# Reshaping a minibinder along a β-strand of CAHE_0273

The minibinder studied here covered an exposed β-strand of the UPF0102 protein CAHE_0273 from Cardinium, along with part of a neighboring helix. This surface offered backbone groups free to form hydrogen bonds, flanked by hydrophobic and charged side chains.

Target sequence: MPTKNMAQAFGQYAEIVAADYLVKKGFKILAQNFRYKRFEIDLIVKKDELIVFVEVKARKNNLFGHPEDFVNRKKMRALRLAATHYLRTQNNQQAIRFDIIAVLGS

Starting binder sequence: MSDIEILREFIEALEFLLENRDKMSYDELAAGFDRIQDGLEKQFGAGAFARYILVPLPDAPEEEKIAVLMENVNSLIEQLEEEIEELEEELAEQ

Predicted structure:
């Protein structure tokens, strides 16, 4: 099915675009596609004393809703659990943030 | 300064980006937006306000990149306005 393969390819490209966007902003990539149990974090990045846990969304346009409409509360709770585990393995006291990056296709 | 007054100053900074979008490059506007978001984080803590960012494709025309960024700016203004309204309601109930 061409649409499935095209959607998967755009999703993979969106993660590359998001990673490049963050690197251009001065972030260092610590992990990509980090998995903990059944949870997955698309990107974990760091700048100074801030660690950011990132979910990447690939969208063809932004005709409907605000960016925050892309993330439900169940997903955010799962991200916080995975982030807590990651931070404990790093033995750090760094500030954390959760970002959602929606990459808009034409 | 009260939290409400501080939030209004951030809104004014965001409105400056909207008002000057035709006079600044995408990179200048994006840097301004990033600085405002970093200021909000320093003032109110990491994660106090949701960080939902639309990112255009790298090869998009500059005008399209600016339009996408202005959507991010407007979304954050709305979020801050909602926070101010909640704080004002809390004060009115006292």
């Amino acid at each position: 099915m061409p649409t499935k393969n095209m959607a998967q390819a755009f999703g993979q490209y969106a993660e590359i675009v998001a990673a490049d966007y963050l690197v251009k902003k001065g972030f260092k990539i610590l992990a990509q596609n980090f998995r903990y149990k059944r949870f997955e974090i698309d990107l974990i990045v760091k700048k100074d004393e801030l660690i950011v846990f990132v979910e990447v969304k690939a969208r063809k346009n932004n005709l409907f809703g605000h960016p925050e409409d892309f993330v439900n509360r169940k997903k955010m709770r799962a991200l916080r659990l995975a982030a807590t585990h990651y931070l404990r393995t790093q033995n750090n006291q760094q500030a954390i943030r959760f970002d959602i990056i929606a990459v808009l296709g034409s | 300064m009260s939290d409400i007054e501080i939030l209004r100053e951030f809104i004014e900074a965001l409105e400056f980006l909207l008002e000057n979008r035709d006079k600044m490059s995408y990179d200048e506007l994006a840097a301004g937006f990033d600085r405002i978001q970093d200021g909000l984080e320093k003032q109110f803590g990491a994660g106090a306000f949701a960080r939902y960012i639309l990112v255009p494709l790298p090869d998009a025309p500059e005008e399209e990149k600016i339009a996408v960024l202005m959507e991010n700016v407007n979304s954050l203004i709305e979020q801050l306005e909602e926070e101010i309204e909640e704080l004002e309601e809390e004060l009115a109930e006292q």

All structures and binding outcomes described here were predicted by computer, and none was measured. Each mutant was built on the best design so far and compared with it, and its substitutions were carried forward only where stated.

## The paired strands and their surroundings

At the outset, binder residues 51 to 55 formed a strand hydrogen-bonded to target I100, A102 and L104. The first mutant, G47→Q/L57→S, altered the loops at either end, where G47 grazed target I96 and R97 and L57 lay against target Y13 and G105. Predicted affinity was about the same. Q47 touched target I96 and hydrogen-bonded to its backbone, while S57 traded the leucine's packing for a backbone bond with target L104. Gains and losses may have balanced.

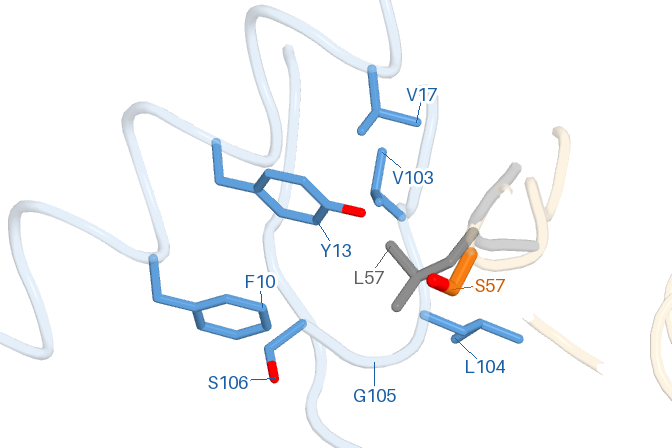
L57→S beside target Y13, L104 and G105, with the old side chain gray, the new one orange and target residues blue. Throughout, dashed lines are the polar contacts of just the one model drawn; the text follows the consensus of the predictions, so the two can differ.

Y52→L/E78→L replaced a tyrosine resting on target I100 and a glutamate in the binder's third helix that had no lasting target contact. The mutant performed much like the starting design in silico. L52 reached target P67, F70 and I100, suggesting that an aromatic ring was dispensable here.

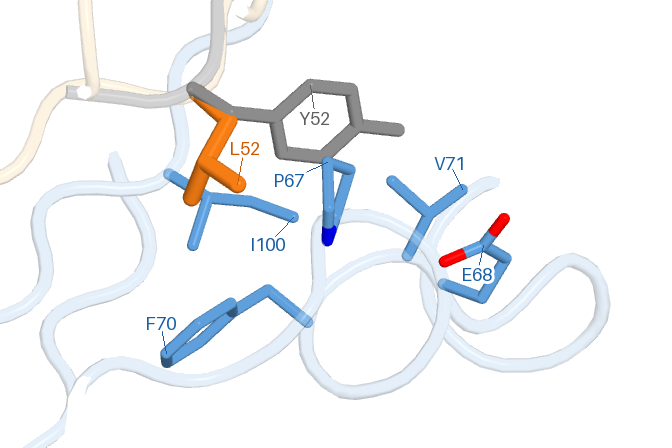
Y52→L near target P67, F70 and I100.

A30→L/Y52→Q changed the same tyrosine, together with a second-helix alanine that made no steady target contact. Again, predicted affinity hardly moved. Q52 leaned on target F70 and L30 brushed target K25, so position 52 appeared to accept a polar side chain too.

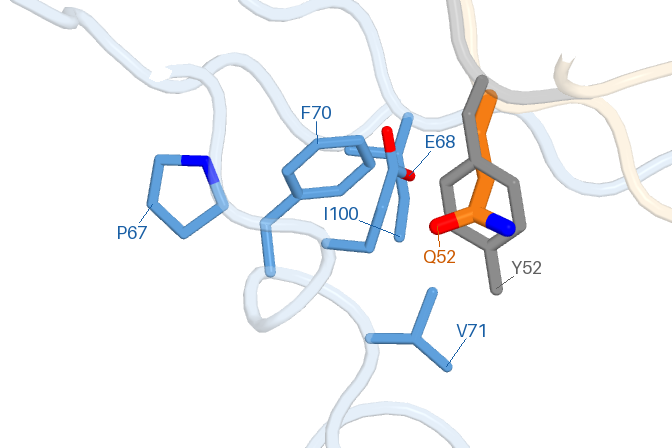
Y52→Q near target F70, V71 and I100.

R51→D/Y52→N altered adjacent strand residues. R51 had lain against target R97 and D99 and shared a backbone bond with target I100, the residue Y52 touched. This mutant underperformed severely in silico and could not be placed reliably on the target. Aspartate may have been repelled by target D99, and both new residues tend to form strands poorly, but their effects could not be separated.

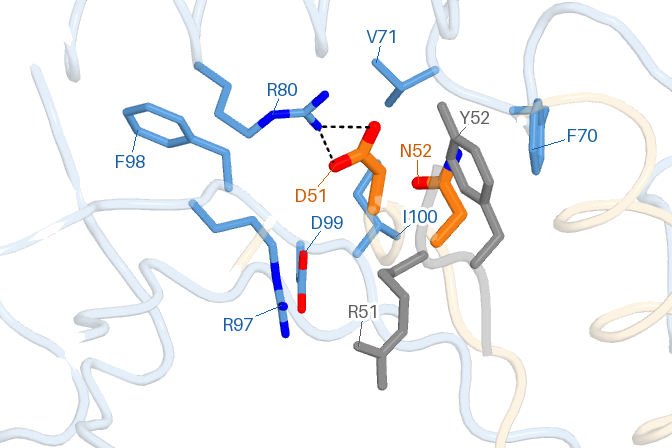
R51→D/Y52→N with target R97, D99 and I100.

In D27→Q/E78→I, neither of the original acidic residues had a persistent partner on the target. Predicted affinity stayed roughly level. The replacements found no partners either, as might be expected of positions outside the interface.

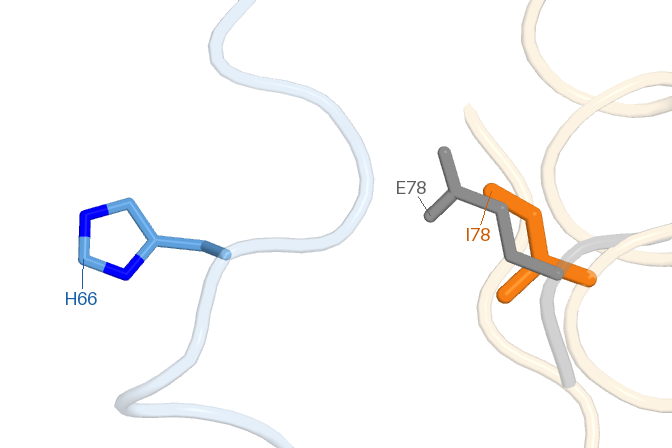
E78→I with target H66.

## The central strand and the binder's helices

L54→F/E71→Q enlarged a strand leucine that touched target L104 and neutralized a third-helix glutamate with no steady target contact. The mutant outperformed the starting design by a wide margin in silico and became the best design so far, so both substitutions were carried forward.

F54 covered target A102 as well as L104, and Q71 hydrogen-bonded to target R59 and the backbone of target L63. The binder shifted, gaining backbone bonds from G47 to target I96 and from R51 to target F98, while its losses included a salt bridge from D34 to target K25. Broader hydrophobic packing and longer strand pairing probably helped, although neither substitution was tested alone.

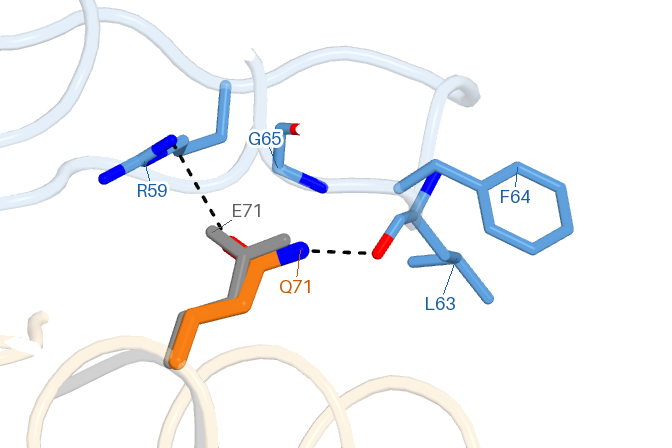
E71→Q near target R59 and L63, with the old binder superimposed on the new pose.

Next came R51→E/E82→Q. R51 lay along target R97 and bonded through its backbone to target F98 and I100, while E82 contacted target R73. Predicted affinity was much lower. E51 sat close to the like charge of target D99, Q82 let go of target R73, and the binder shifted, losing the hydrogen bonds of G47. Repulsion would fit the earlier aspartate result, though the lost helix contact may also have mattered.

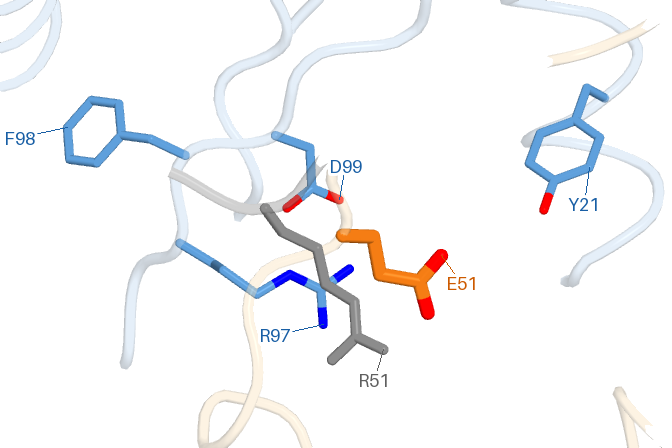
R51→E beside target R97, F98 and D99.

V55→W/V68→L enlarged two valines, the first nestled against target V17 and Y21 and the second against target R59. The mutant underperformed greatly in silico, with no dependable bound arrangement. Tryptophan may have been too bulky for the space between the target's helix and strand, but there were no contacts to confirm this.

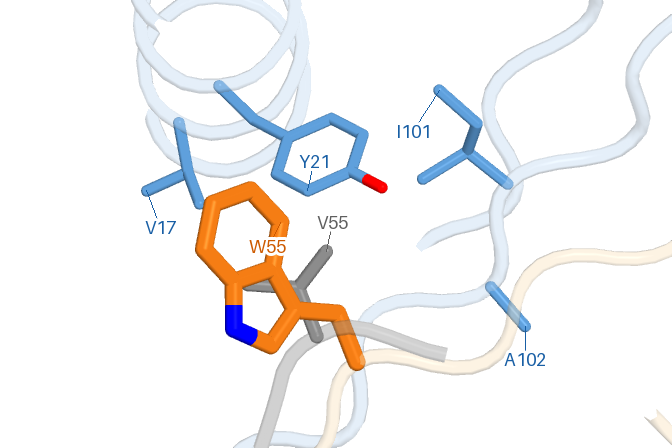
V55→W with target V17, Y21 and I101.

E41→R/I53→F changed the salt-bridge partner of target R97 and an isoleucine seated against target Y21, D99 and I101. Predicted affinity fell steeply, and the binder's position was left uncertain. An arginine facing target R97 would be expected to repel it, and phenylalanine may have fitted poorly in the isoleucine's place.

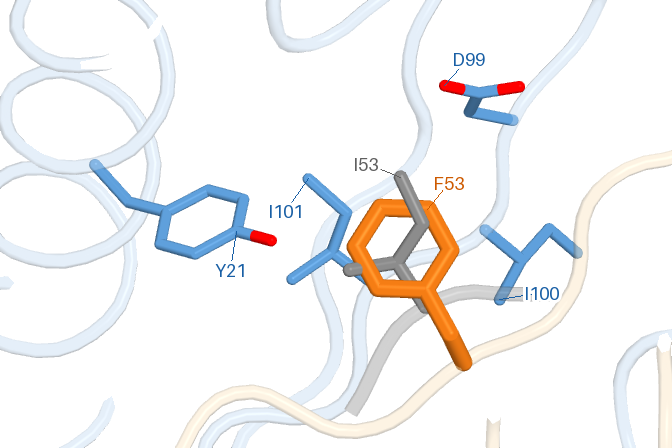
I53→F with target Y21, D99 and I101.

G47→H/Q71→E replaced a glycine whose backbone bonded to target R80 and I96, and the glutamine that bonded to target R59 and L63. The result was about level with the best design so far in silico. H47 kept the bond to target R80 and rested against target I96, while E71 formed a salt bridge with target R59. Since restoring glutamate cost little, F54 was the likelier source of the earlier gain.

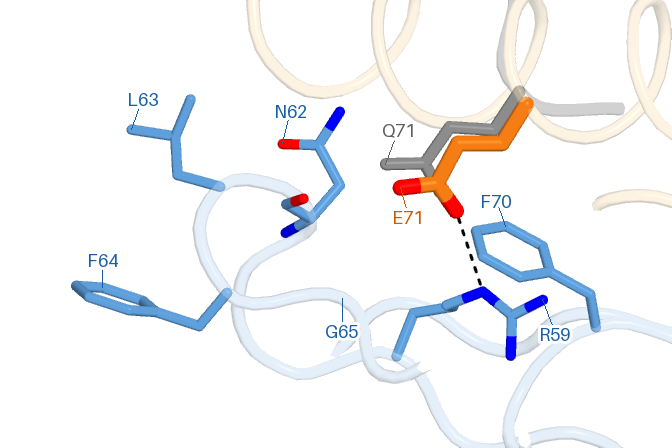
Q71→E near target R59, L63 and F70.

V55→F/E86→W put aromatic rings in place of the valine touching target V17 and Y21 and a glutamate paired with target R73. Predicted affinity was far lower. W86 lay against target R73, whose salt bridge passed to binder E83. F55 touched target Y21 and I101 but lost target V17 and the backbone bond to target L104. As with tryptophan, a large ring at position 55 may have pried the strand's end away.

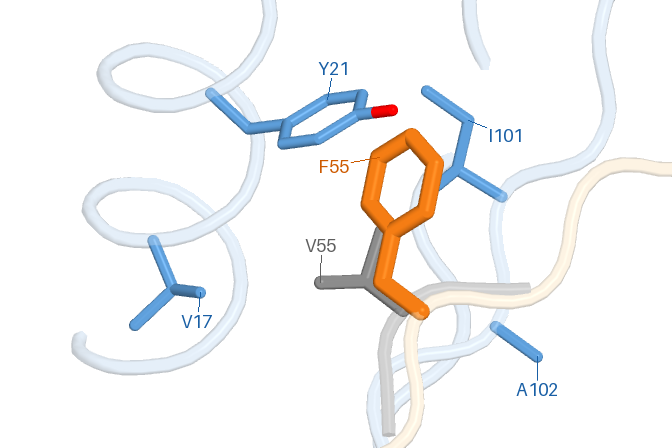
V55→F among target V17, Y21, I101 and A102.

## The loop before the strand and the strand's two faces

A46→K/A48→K added positive charge to the binder loop where A46 skimmed target L50 and I96 and the backbone of A48 bonded to target R80. This made no appreciable difference in silico. K46 settled against target L50 and K48 retained the backbone bond, which presumably did not depend on the side chain.

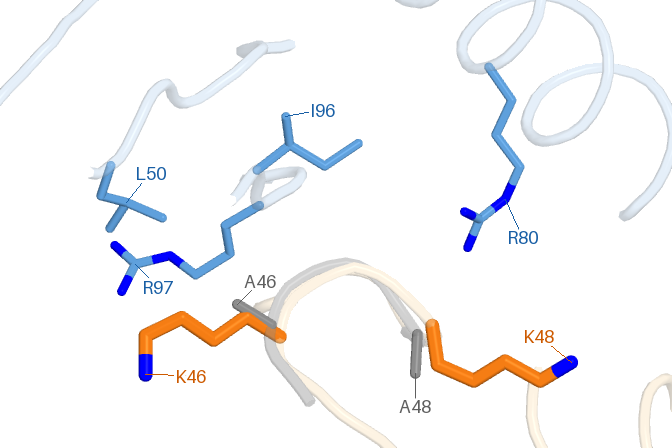
A46→K/A48→K near target L50, R80 and I96.

Y52→F/Q71→E removed the hydroxyl from the tyrosine on target I100 and again replaced the glutamine bonded to target R59 and L63. Predicted affinity was essentially unchanged. F52 added target V71, while E71 paired with target R59 and contacted target F64, G65 and F70. The nearby negative charge of target D69 may have offset these additions, or both positions may simply have been tolerant.

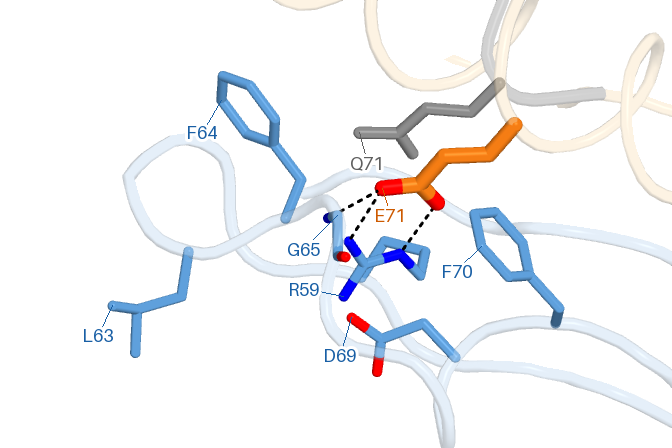
Q71→E among target R59, F64, D69 and F70.

V55→I/N72→Q lengthened two side chains by one carbon each. V55 had rested on target V17 and Y21, and N72 had only glanced off target R59 and A102. This mutant outperformed the best design so far in silico and took its place, with both substitutions carried forward.

I55 kept the valine's packing and backbone bonds and added target I101, while binder L57 gained target V17 and V103. Q72 made only faint contact with target I100 and A102. Fuller hydrophobic packing around I55 was therefore a plausible explanation, though a contribution from Q72 could not be excluded.

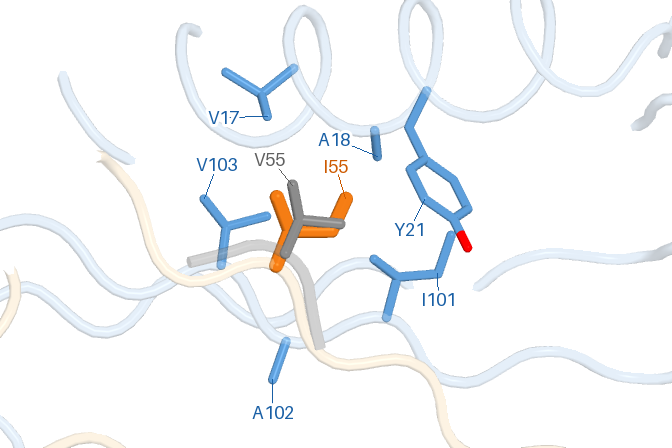
V55→I among target V17, Y21, I101 and V103.

I55→Q/E86→R exchanged that isoleucine, set among target V17, Y21 and I101, and a glutamate that now only grazed target R73. A large drop in predicted affinity followed. Q55 retained just target Y21 and the backbone bond to target A102, binder L57 lost its recent gains, and R86 found no stable partner. A polar amide probably suited this hydrophobic patch poorly.

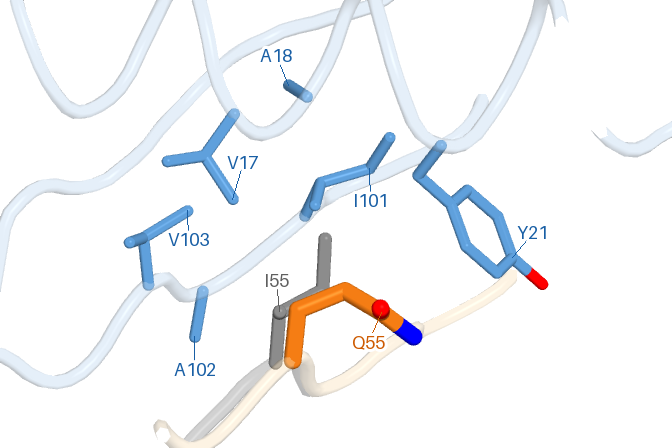
I55→Q among target V17, Y21, I101 and A102.

R51→H/Q71→E replaced the arginine lying across target R97 and D99 and the glutamine that by now rested on target F70. The mutant underperformed heavily in silico and yielded no trustworthy complex. Because E71 had been tolerated twice, histidine was the likelier cause. Shorter and mostly uncharged, it would offer target D99 neither the reach nor the positive charge of arginine.

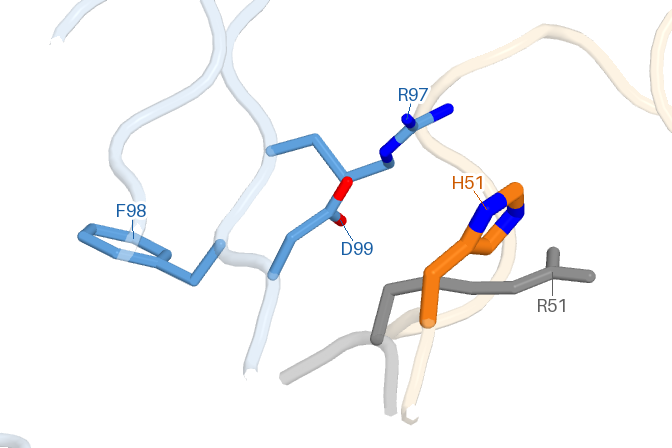
R51→H with target R97, F98 and D99.

## Around the entrance to the strand

G47→V/Q72→W changed the glycine bonded to target R80 and I96 and the glutamine lightly touching target I100 and A102. Predicted affinity was markedly lower. V47 lay against target I96 and F98 but lost both backbone bonds, while W72 touched target K57, I100 and A102. Glutamine and histidine had been tolerated at position 47 in earlier designs, so valine's branching may have distorted the loop, or tryptophan may have crowded the paired strands.

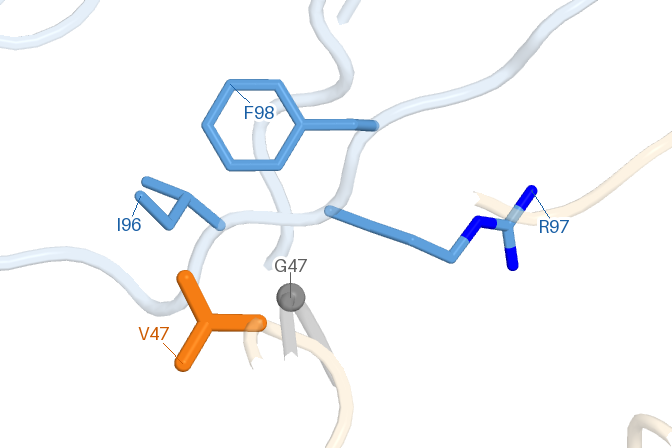
G47→V beside target I96, R97 and F98.

A50→S/I53→F altered a loop alanine touching target M76 and the isoleucine against target Y21, D99 and I101. In silico, it underperformed by a large margin. F53 kept the same partners, but S50 only brushed target R97. The binder shifted, losing the E41 salt bridge and the backbone bonds to target I96 and F98. Both mutants carrying F53 fared poorly, suggesting that the ring displaced the strand, although neither isolated it.

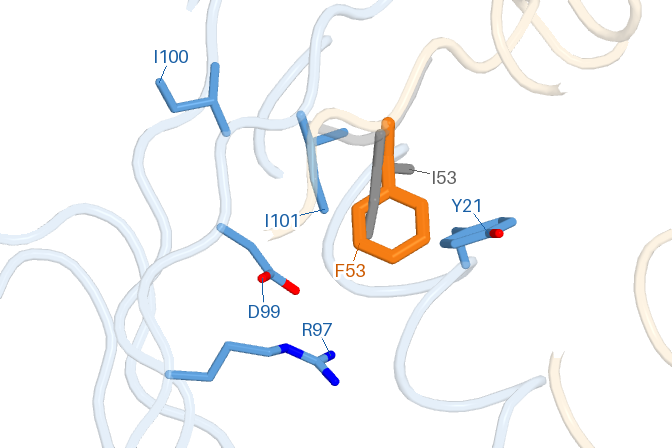
I53→F near target Y21, R97, D99 and I101.

A50→G/E63→R removed the methyl group touching target M76 and reversed a charge that had no steady target contact. Predicted affinity was lower. G50 made only light contact with target R97, F98 and D99, and R63 made none that lasted. Despite some new contacts elsewhere, binder G47 lost its bond to target I96, and binder R51 and I53 each lost some packing. A more flexible loop may have loosened the start of the strand.

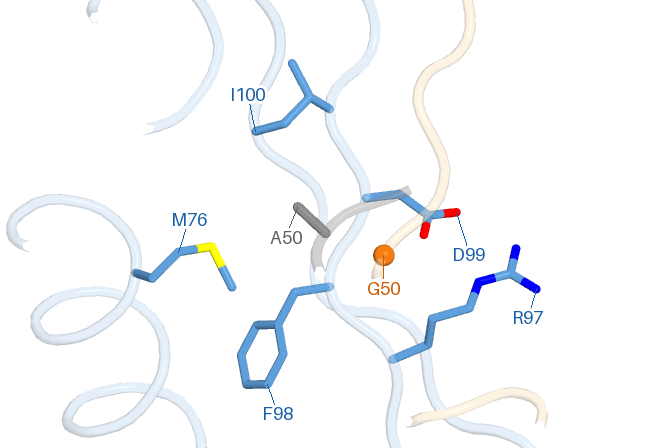
A50→G near target M76, R97, F98 and D99.

## The whole interface

The best design overall carried L54→F/V55→I/E71→Q/N72→Q. Its predicted affinity was far higher than that of the starting design, and its interface was modelled with confidence.

Final binder sequence: MSDIEILREFIEALEFLLENRDKMSYDELAAGFDRIQDGLEKQFGAGAFARYIFIPLPDAPEEEKIAVLMQQVNSLIEQLEEEIEELEEELAEQ

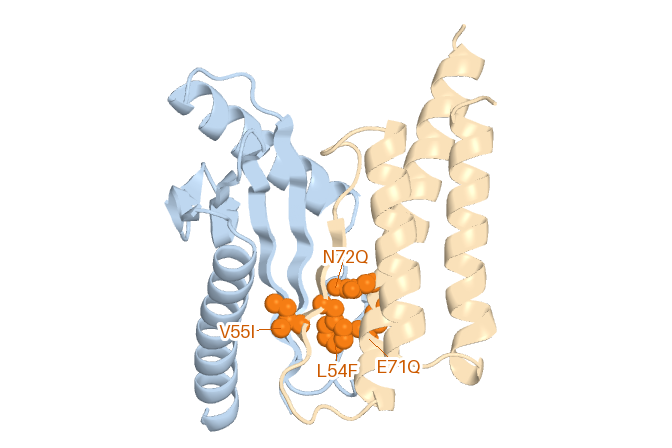
The final complex, with the target pale blue, the binder pale orange and side chains that differ from the start as orange spheres.

The predictions favored a binder whose residues 51 to 55 paired with the target backbone from F98 to L104, extended at either end by binder G47 and L57. The preferred side chains were arginine at 51 beside target D99, isoleucine at 53 against target Y21 and I101, phenylalanine at 54 over target A102 and L104, and isoleucine at 55 among target V17, Y21 and I101. Around this core, the best design kept A50 against target M76 and salt bridges from E41 and E82 to target R97 and R73. Binder position 52 accepted leucine, glutamine or phenylalanine, and 71 accepted glutamine or glutamate.

With the caution that substitutions came in pairs, the predictions disfavored acids or histidine at binder position 51, aromatic rings at 53 or 55, glutamine at 55, and glycine or serine at 50. Arginine at 41 and the combination of valine at 47 with tryptophan at 72 were also suspect. Added hydrophobic packing was favored only when the backbone pairing with the target stayed intact.